The binder covers a mostly helical face of FAD assembly factor SdhE from Parvibaculaceae. This surface is rich in arginine, with an exposed tryptophan and a histidine in the adjoining loop.

Target sequence: MSTKETIETRKRRIAWRAAHRGMKEMDLLLGGFVRERIGDMDAAALDELEALVALPDGTLYNWIAGREAVPAEYDTPLLAALMAVRYRPGDYARRQG

Starting design, a 75-residue minibinder: SIKKELAKEAEKLVKKVLKYYKKYGEATGFTKEDIKKMGRVAKKRAKQGENEAFIKDVVETIKKILAEYEELDAQ

The predicted pose of the binder on its target:
């Protein structure tokens, strides 16, 4: 078993997985959300983020779209912050600089 | 075709990364499965008409990983 994971390598893996999903909309929404926030996270915050990123696109999309209620075990400030993000199609282009 | 060339580059880079993976394992934080998927994602998404910027991001990720392995190898 490898035991040499650093916080920086962990952040890199989580950010990559967040941005490379099965749905383009989720790539941009979750990938952008993580990119904006992950730099300042400590290990405890990364535990919560990693669990969120591990969820299937369909599950997250149904919660964000209001098609399903968020189960109590996932009803966290982090998920609430994600659900509050307003993705705009032009944000990616405007932020390339 | 720029997307086709980027996908080919991703595959070449993944092959190089996997050779280093045999020596250094998960030193960069990525599993073997993650690394293999990077090449497949680049190819699949390019074929599906994905945005060029997405494909470039995948290539840049692989390049950064390769550079880190090369740095380890140079120690």
């Amino acid at each position: 078993m490898s035991t040499k994971e650093t916080i920086e390598t962990r952040k890199r893996r989580i950010a990559w997985r967040a941005a490379h999903r099965g749905m383009k909309e989720m790539d941009l929404l979750l990938g952008g959300f993580v990119r904006e926030r992950i730099g300042d996270m400590d290990a405890a915050a990364l535990d919560e983020l990693e669990a969120l990123v591990a969820l299937p696109d369909g599950t997250l999309y149904n919660w964000i779209a209001g098609r399903e209620a968020v189960p109590a075990e996932y009803d966290t400030p982090l998920l609430a912050a994600l659900m509050a993000v307003r993705y705009r199609p032009g944000d990616y282009a405007r932020r390339q600089g | 075709s720029i997307k086709k060339e980027l996908a080919k580059e991703a595959e070449k880079l993944v092959k190089k990364v996997l050779k280093y993976y045999k020596k250094y394992g998960e030193a960069t934080g990525f599993t073997k499965e993650d690394i293999k998927k990077m090449g497949r994602v680049a190819k699949k998404r390019a074929k599906q008409g994905e945005n060029e910027a997405f494909i470039k991001d995948v290539v840049e990720t692989i390049k950064k990983i390769l550079a880190e392995y090369e740095e380890l190898d140079a120690q």

All structures here are models, and every verdict on binding is computed rather than measured. Each variant adds mutations to the parent sequence, the best design up to that point. Mutations always belong to the binder.

## Variant 1

Problem: What do K32E and K37R, both in helix 2, do to the starting design?

Solution: Predicted binding is improved. Position 32 makes no steady target contact with either residue. Binder K37 had none either, but R37 hydrogen bonds to the backbone of target H20. Arginine's long reach and multiple donors suit a backbone carbonyl, making it the likelier contributor. Both mutations are carried forward.

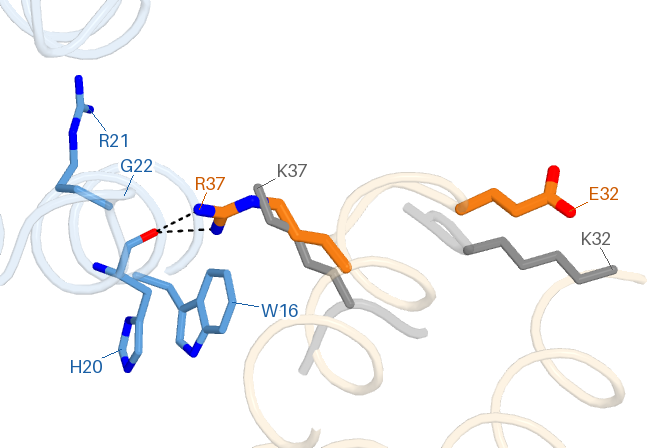
K37R and K32E with target W16, H20, R21 and G22; old side chains are gray, new ones orange and target residues blue. Only one of the repeated predictions is pictured each time, with dashes for its possible hydrogen bonds; some don't hold up in repeat predictions, and the text doesn't count them.

## Variant 2

Problem: How does the design fare with G25Y in a loop and E68D in helix 3?

Solution: It ranks far worse. Binder Y25, like the glycine, has no steady partner. The shorter D68 keeps the salt bridge to target R12 and adds a hydrogen bond to T9, but the pose shifts. Binder T28 finds new contacts while losing its backbone bond to target R12; binder G29 loses its bond to target R13, and binder F30 leaves R12. Disturbing this loop may cost more than the new contacts repay.

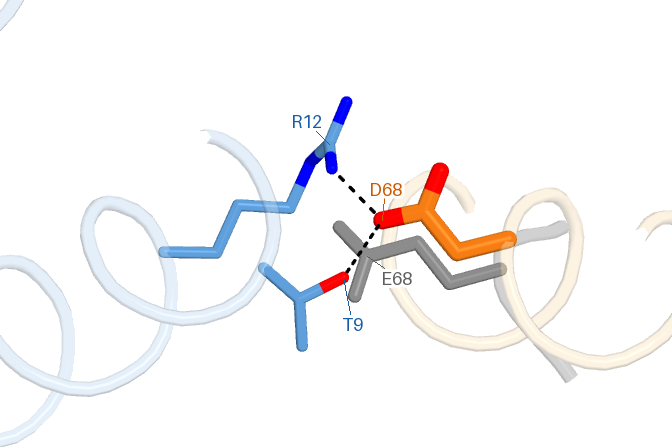
E68D with target T9 and R12, the old binder overlaid on the new pose.

## Variant 3

Problem: What follows from Y24F in helix 1 and E50W in a loop?

Solution: Predicted binding is stronger. Binder position 24 stays clear of the target. Binder E50 formed a salt bridge with target K24, and W50 packs against that lysine instead. Its ring can cover the lysine's hydrocarbon stem and removes a negative charge near target D27, which may explain the gain. Binder F54 moves from target H20 to L28, and binder R45 loses a bond to target R21's backbone. This becomes the parent sequence.

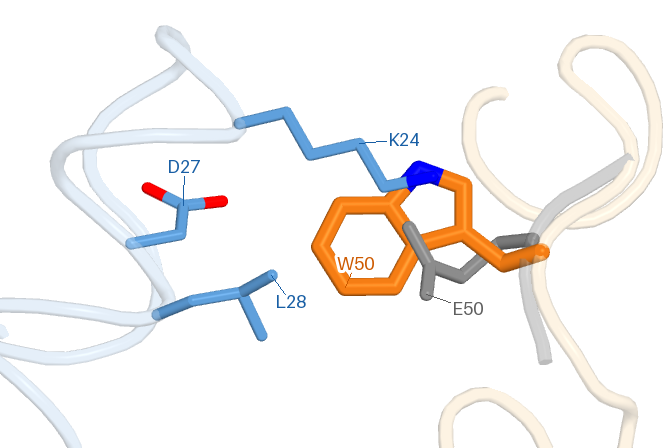
E50W with target K24, D27 and L28, the old binder overlaid on the new pose.

## Variant 4

Problem: What happens when helix 2 takes D34E and R37E?

Solution: The variant is expected to be a much weaker binder. Binder E34 preserves the salt bridge to target R17, but E37 cannot donate arginine's hydrogen bond to the target H20 backbone. The pose shifts, giving binder K64 and E68 new contacts while binder T28 loses its backbone bond to target R12. Either mutation could be responsible.

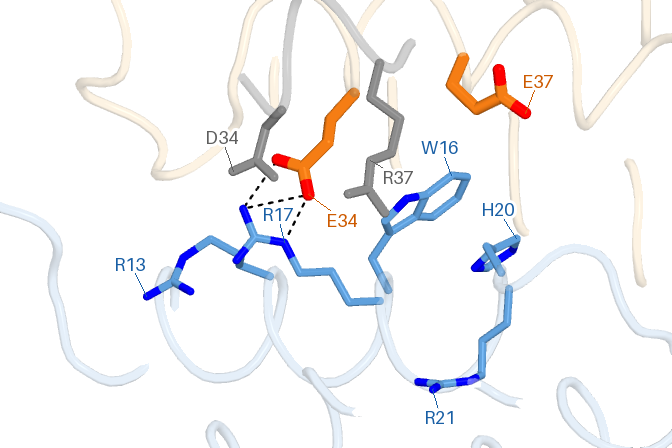
D34E and R37E with target R13, W16, R17, H20 and R21.

## Variant 5

Problem: Do D34Y in helix 2 and T61L in helix 3 help or hurt?

Solution: Predicted binding is greatly reduced, and the model cannot place the binder reliably. In the parent sequence, D34 pairs with target R17 and T61 rests against target W16. Tyrosine gives up the charge, while leucine may crowd the tryptophan.

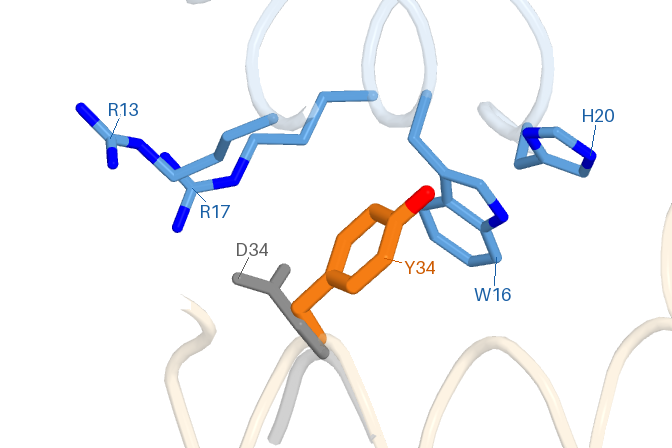
D34Y with target R13, W16, R17 and H20, overlaid on the parent's pose.

## Variant 6

Problem: How do the loop mutations G29Q, F30W and T31Y work out alongside V41T in helix 2?

Solution: Together they are predicted to destabilize the complex severely. Binder Q29 contacts target T9 in place of glycine's backbone bond to R13. Binder W30 keeps target R12 and W16 but loses R13, now met by binder Y31, whose predecessor only grazed target R17. Position 41 still lies against target H20. The bulkier loop probably fits less well, despite its new contacts.

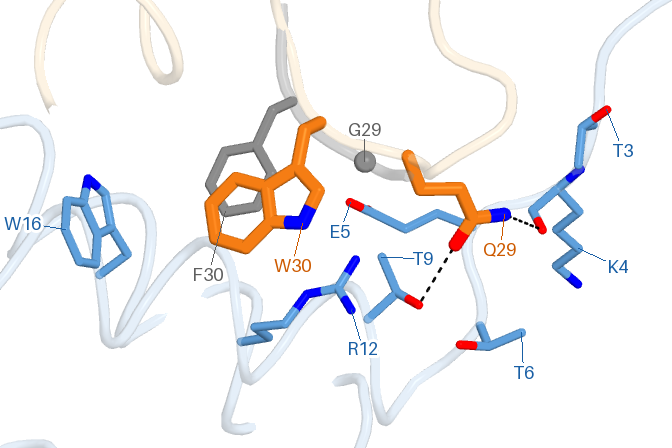
G29Q and F30W with target T3, K4, E5, T6, T9, R12 and W16.

## Variant 7

Problem: What comes of loop mutation F30I, with R37W and M38V in helix 2 and E68W in helix 3?

Solution: Predicted binding is far weaker, with no dependable pose. Binder F30 had packed on target R12, R13 and W16, and binder M38 on W16; the smaller, branched replacements may leave gaps. The tryptophans displace binder R37's bond to target H20 and binder E68's salt bridge to target R12. No single mutation can be blamed.

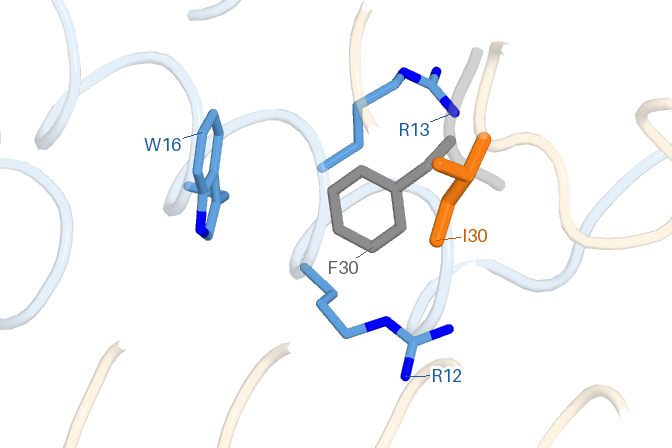
F30I with target R12, R13 and W16, overlaid on the parent's pose.

## Variant 8

Problem: What is the effect of D34T and M38A in helix 2?

Solution: The variant ranks much worse, and its placement is uncertain. Threonine cannot reproduce binder D34's salt bridge to target R17, and alanine is probably too short to cover target W16 as binder M38 did.

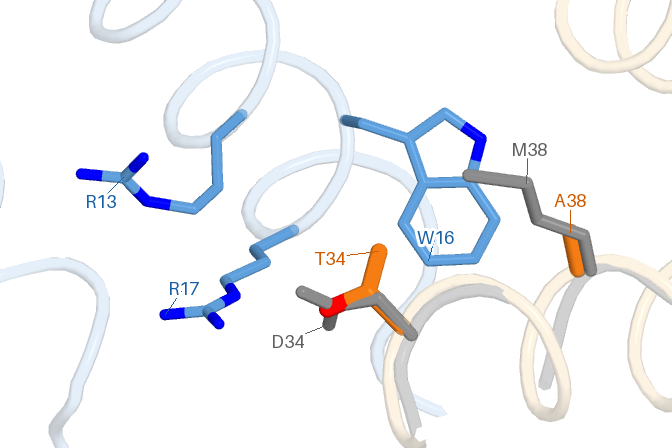
D34T and M38A with target R13, W16 and R17, overlaid on the parent's pose.

## Variant 9

Problem: Where do T31I in a loop and F54Y in helix 3 leave the design?

Solution: Predicted binding is reduced. Position 31 only brushes target R17, before and after. Binder F54 had packed on target L28, whereas Y54 lightly touches A19, H20 and D27. The lost hydrophobic contact may matter, though tyrosine itself need not be the cause.

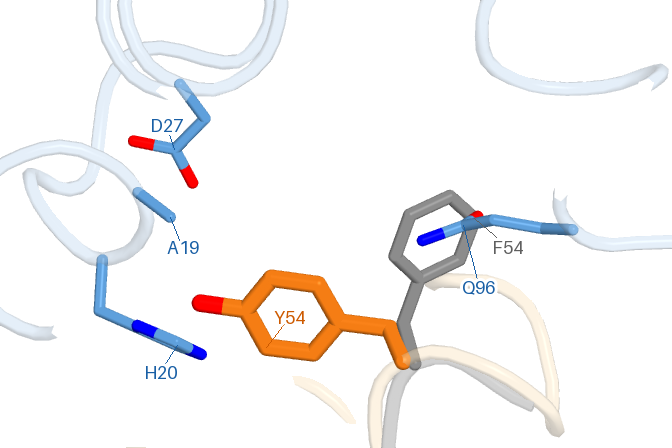
F54Y with target A19, H20, D27 and Q96, the old binder overlaid on the new pose.

## Variant 10

Problem: What results from G29W and W50Q in the loops, plus T61M and I65K in helix 3?

Solution: A far weaker binder is expected, and no convincing pose emerges. Tryptophan may distort the loop where binder G29 bonded to target R13. The parent's packing of W50 on target K24 and T61 on target W16 is also at stake. Binder I65 only skimmed target R12, but lysine there would bring like charges together.

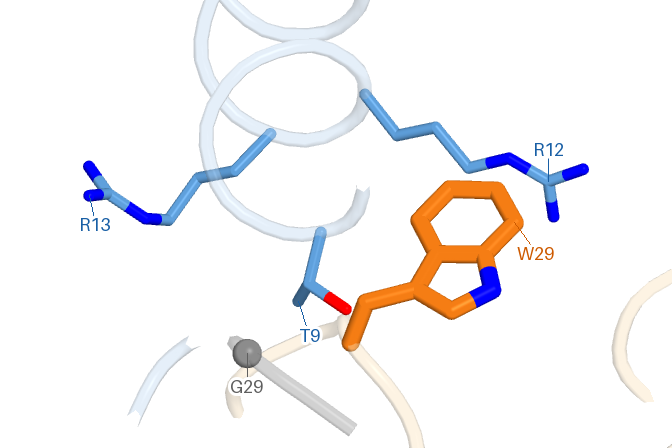
G29W with target T9, R12 and R13.

## Variant 11

Problem: How does F54Y in helix 3 fare when paired with the loop mutation E26S?

Solution: This pair is predicted to stabilize the complex. Binder S26 just brushes target T3, where glutamate had no steady contact. Binder Y54 retains phenylalanine's packing on target L28. Comparison with variant 9 suggests that tyrosine's fit depends on the accompanying mutation, and the contacts do not clearly explain the gain. Both mutations join the parent sequence.

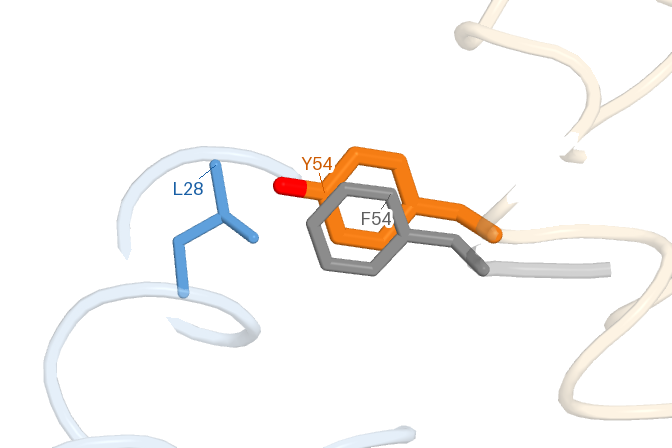
F54Y with target L28.

## Variant 12

Problem: What do the loop mutations F30W and T31Y do by themselves?

Solution: Predicted binding falls sharply. Binder W30 keeps phenylalanine's partners, target R12, R13 and W16, and binder Y31 trades a slight touch on target R17 for packing on R13. Farther away, binder V41 loses target H20, binder Y54 moves from target L28 to H20, and binder R45 switches backbone partners. The larger rings may disturb the fit across the interface.

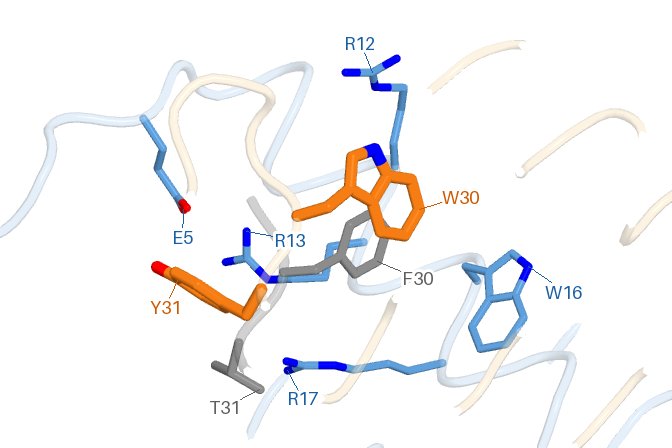
F30W and T31Y with target E5, R12, R13, W16 and R17.

## Variant 13

Problem: What changes with K4E in helix 1, G39A in helix 2, and D57E and D73E in helix 3?

Solution: The variant is expected to be a stronger binder. Positions 4, 39 and 73 have no steady target contact before or after. Binder D57 has none in the parent sequence, but the longer E57 hydrogen bonds to target H20. That bond may help, as may alanine's preference for helices, though neither is tested alone. All four mutations are kept.

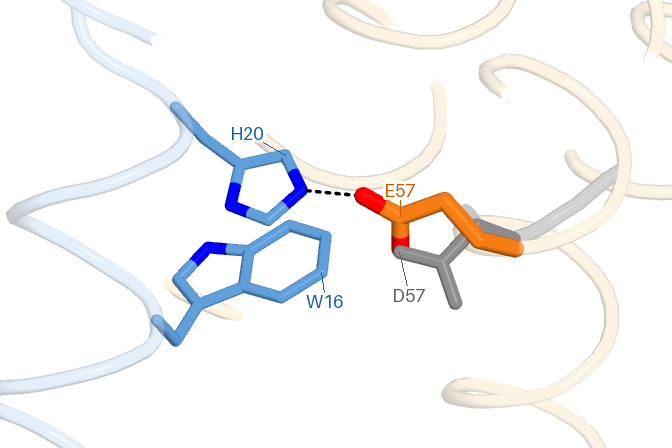
D57E with target W16 and H20.

## Variant 14

Problem: How does the design respond to D34Y in helix 2 and E57V in helix 3?

Solution: It ranks far worse, with no trustworthy binding position. Tyrosine lacks the charge that paired binder D34 with target R17, and valine's side chain cannot replace binder E57's hydrogen bond to target H20. Both losses plausibly contribute.

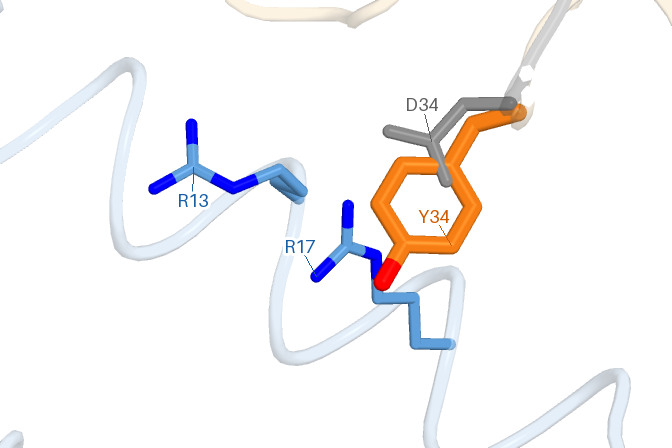
D34Y with target R13 and R17, overlaid on the parent's pose.

## Variant 15

Problem: What is the result of G29S in a loop and Y54R in helix 3?

Solution: Predicted binding is much weaker. Binder S29 bonds to target E5 and T9 instead of glycine's partner, R13. Binder R54 abandons target L28, which binder W50 picks up. Binder K44 gains a bond to target G22's backbone, but binder E57 loses target H20. The new contacts apparently fail to make up for the old ones.

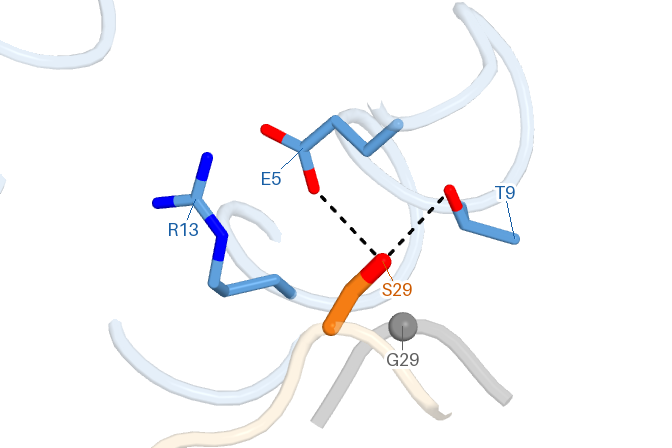
G29S with target E5, T9 and R13.

## Variant 16

Problem: What do S26D in a loop and D34W in helix 2 bring?

Solution: They are predicted to destabilize the complex greatly, leaving the pose unresolved. Binder S26 has no steady target contact in the parent sequence, so the likelier cause is a bulky, neutral tryptophan replacing D34, the partner of target R17.

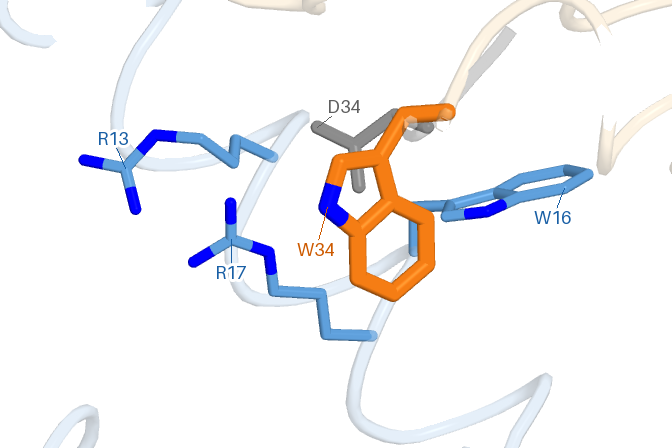
D34W with target R13, W16 and R17.

## What the predictions favor

The best design is variant 13, which ranks far better than the start and has a confidently modelled interface. It carries K4E, Y24F, E26S, K32E, K37R, G39A, E50W, F54Y, D57E and D73E.

Final sequence: SIKEELAKEAEKLVKKVLKYYKKFGSATGFTEEDIKRMARVAKKRAKQGWNEAYIKEVVETIKKILAEYEELEAQ

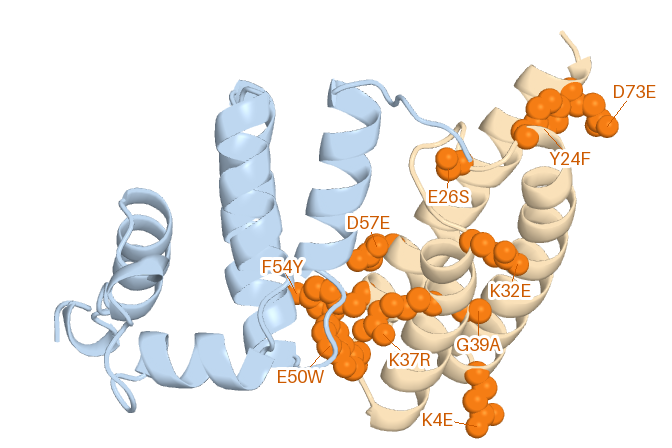
The final complex, with the target pale blue, the binder pale orange and side chains that differ from the start as orange spheres.

The predictions favor a compact binder loop, with T28 and G29 making backbone hydrogen bonds to target R12 and R13, and F30 lying against both arginines and W16. Binder M38, V58 and T61 add nonpolar cover for target W16. Acidic side chains meet the arginines: binder D34 pairs with target R17, and binder E68 with target R12.

Around target H20, the models favor long polar side chains, with binder R37 bonding to the backbone of H20 and R21, and binder E57 to H20, while binder V41 packs against it. Binder R45 bonds to target A19's backbone and pairs with D27. Aromatic rings suit the far edge, with binder W50 on target K24 and D27, and binder Y54 on target L28.

Because mutations always come in groups, the cautions are inferences. The predictions argue against replacing binder G29 or D34, enlarging the loop at positions 30 and 31, shrinking M38, giving up the hydrogen bonds of R37 and E57, or trading the ring at position 54 for a positive charge.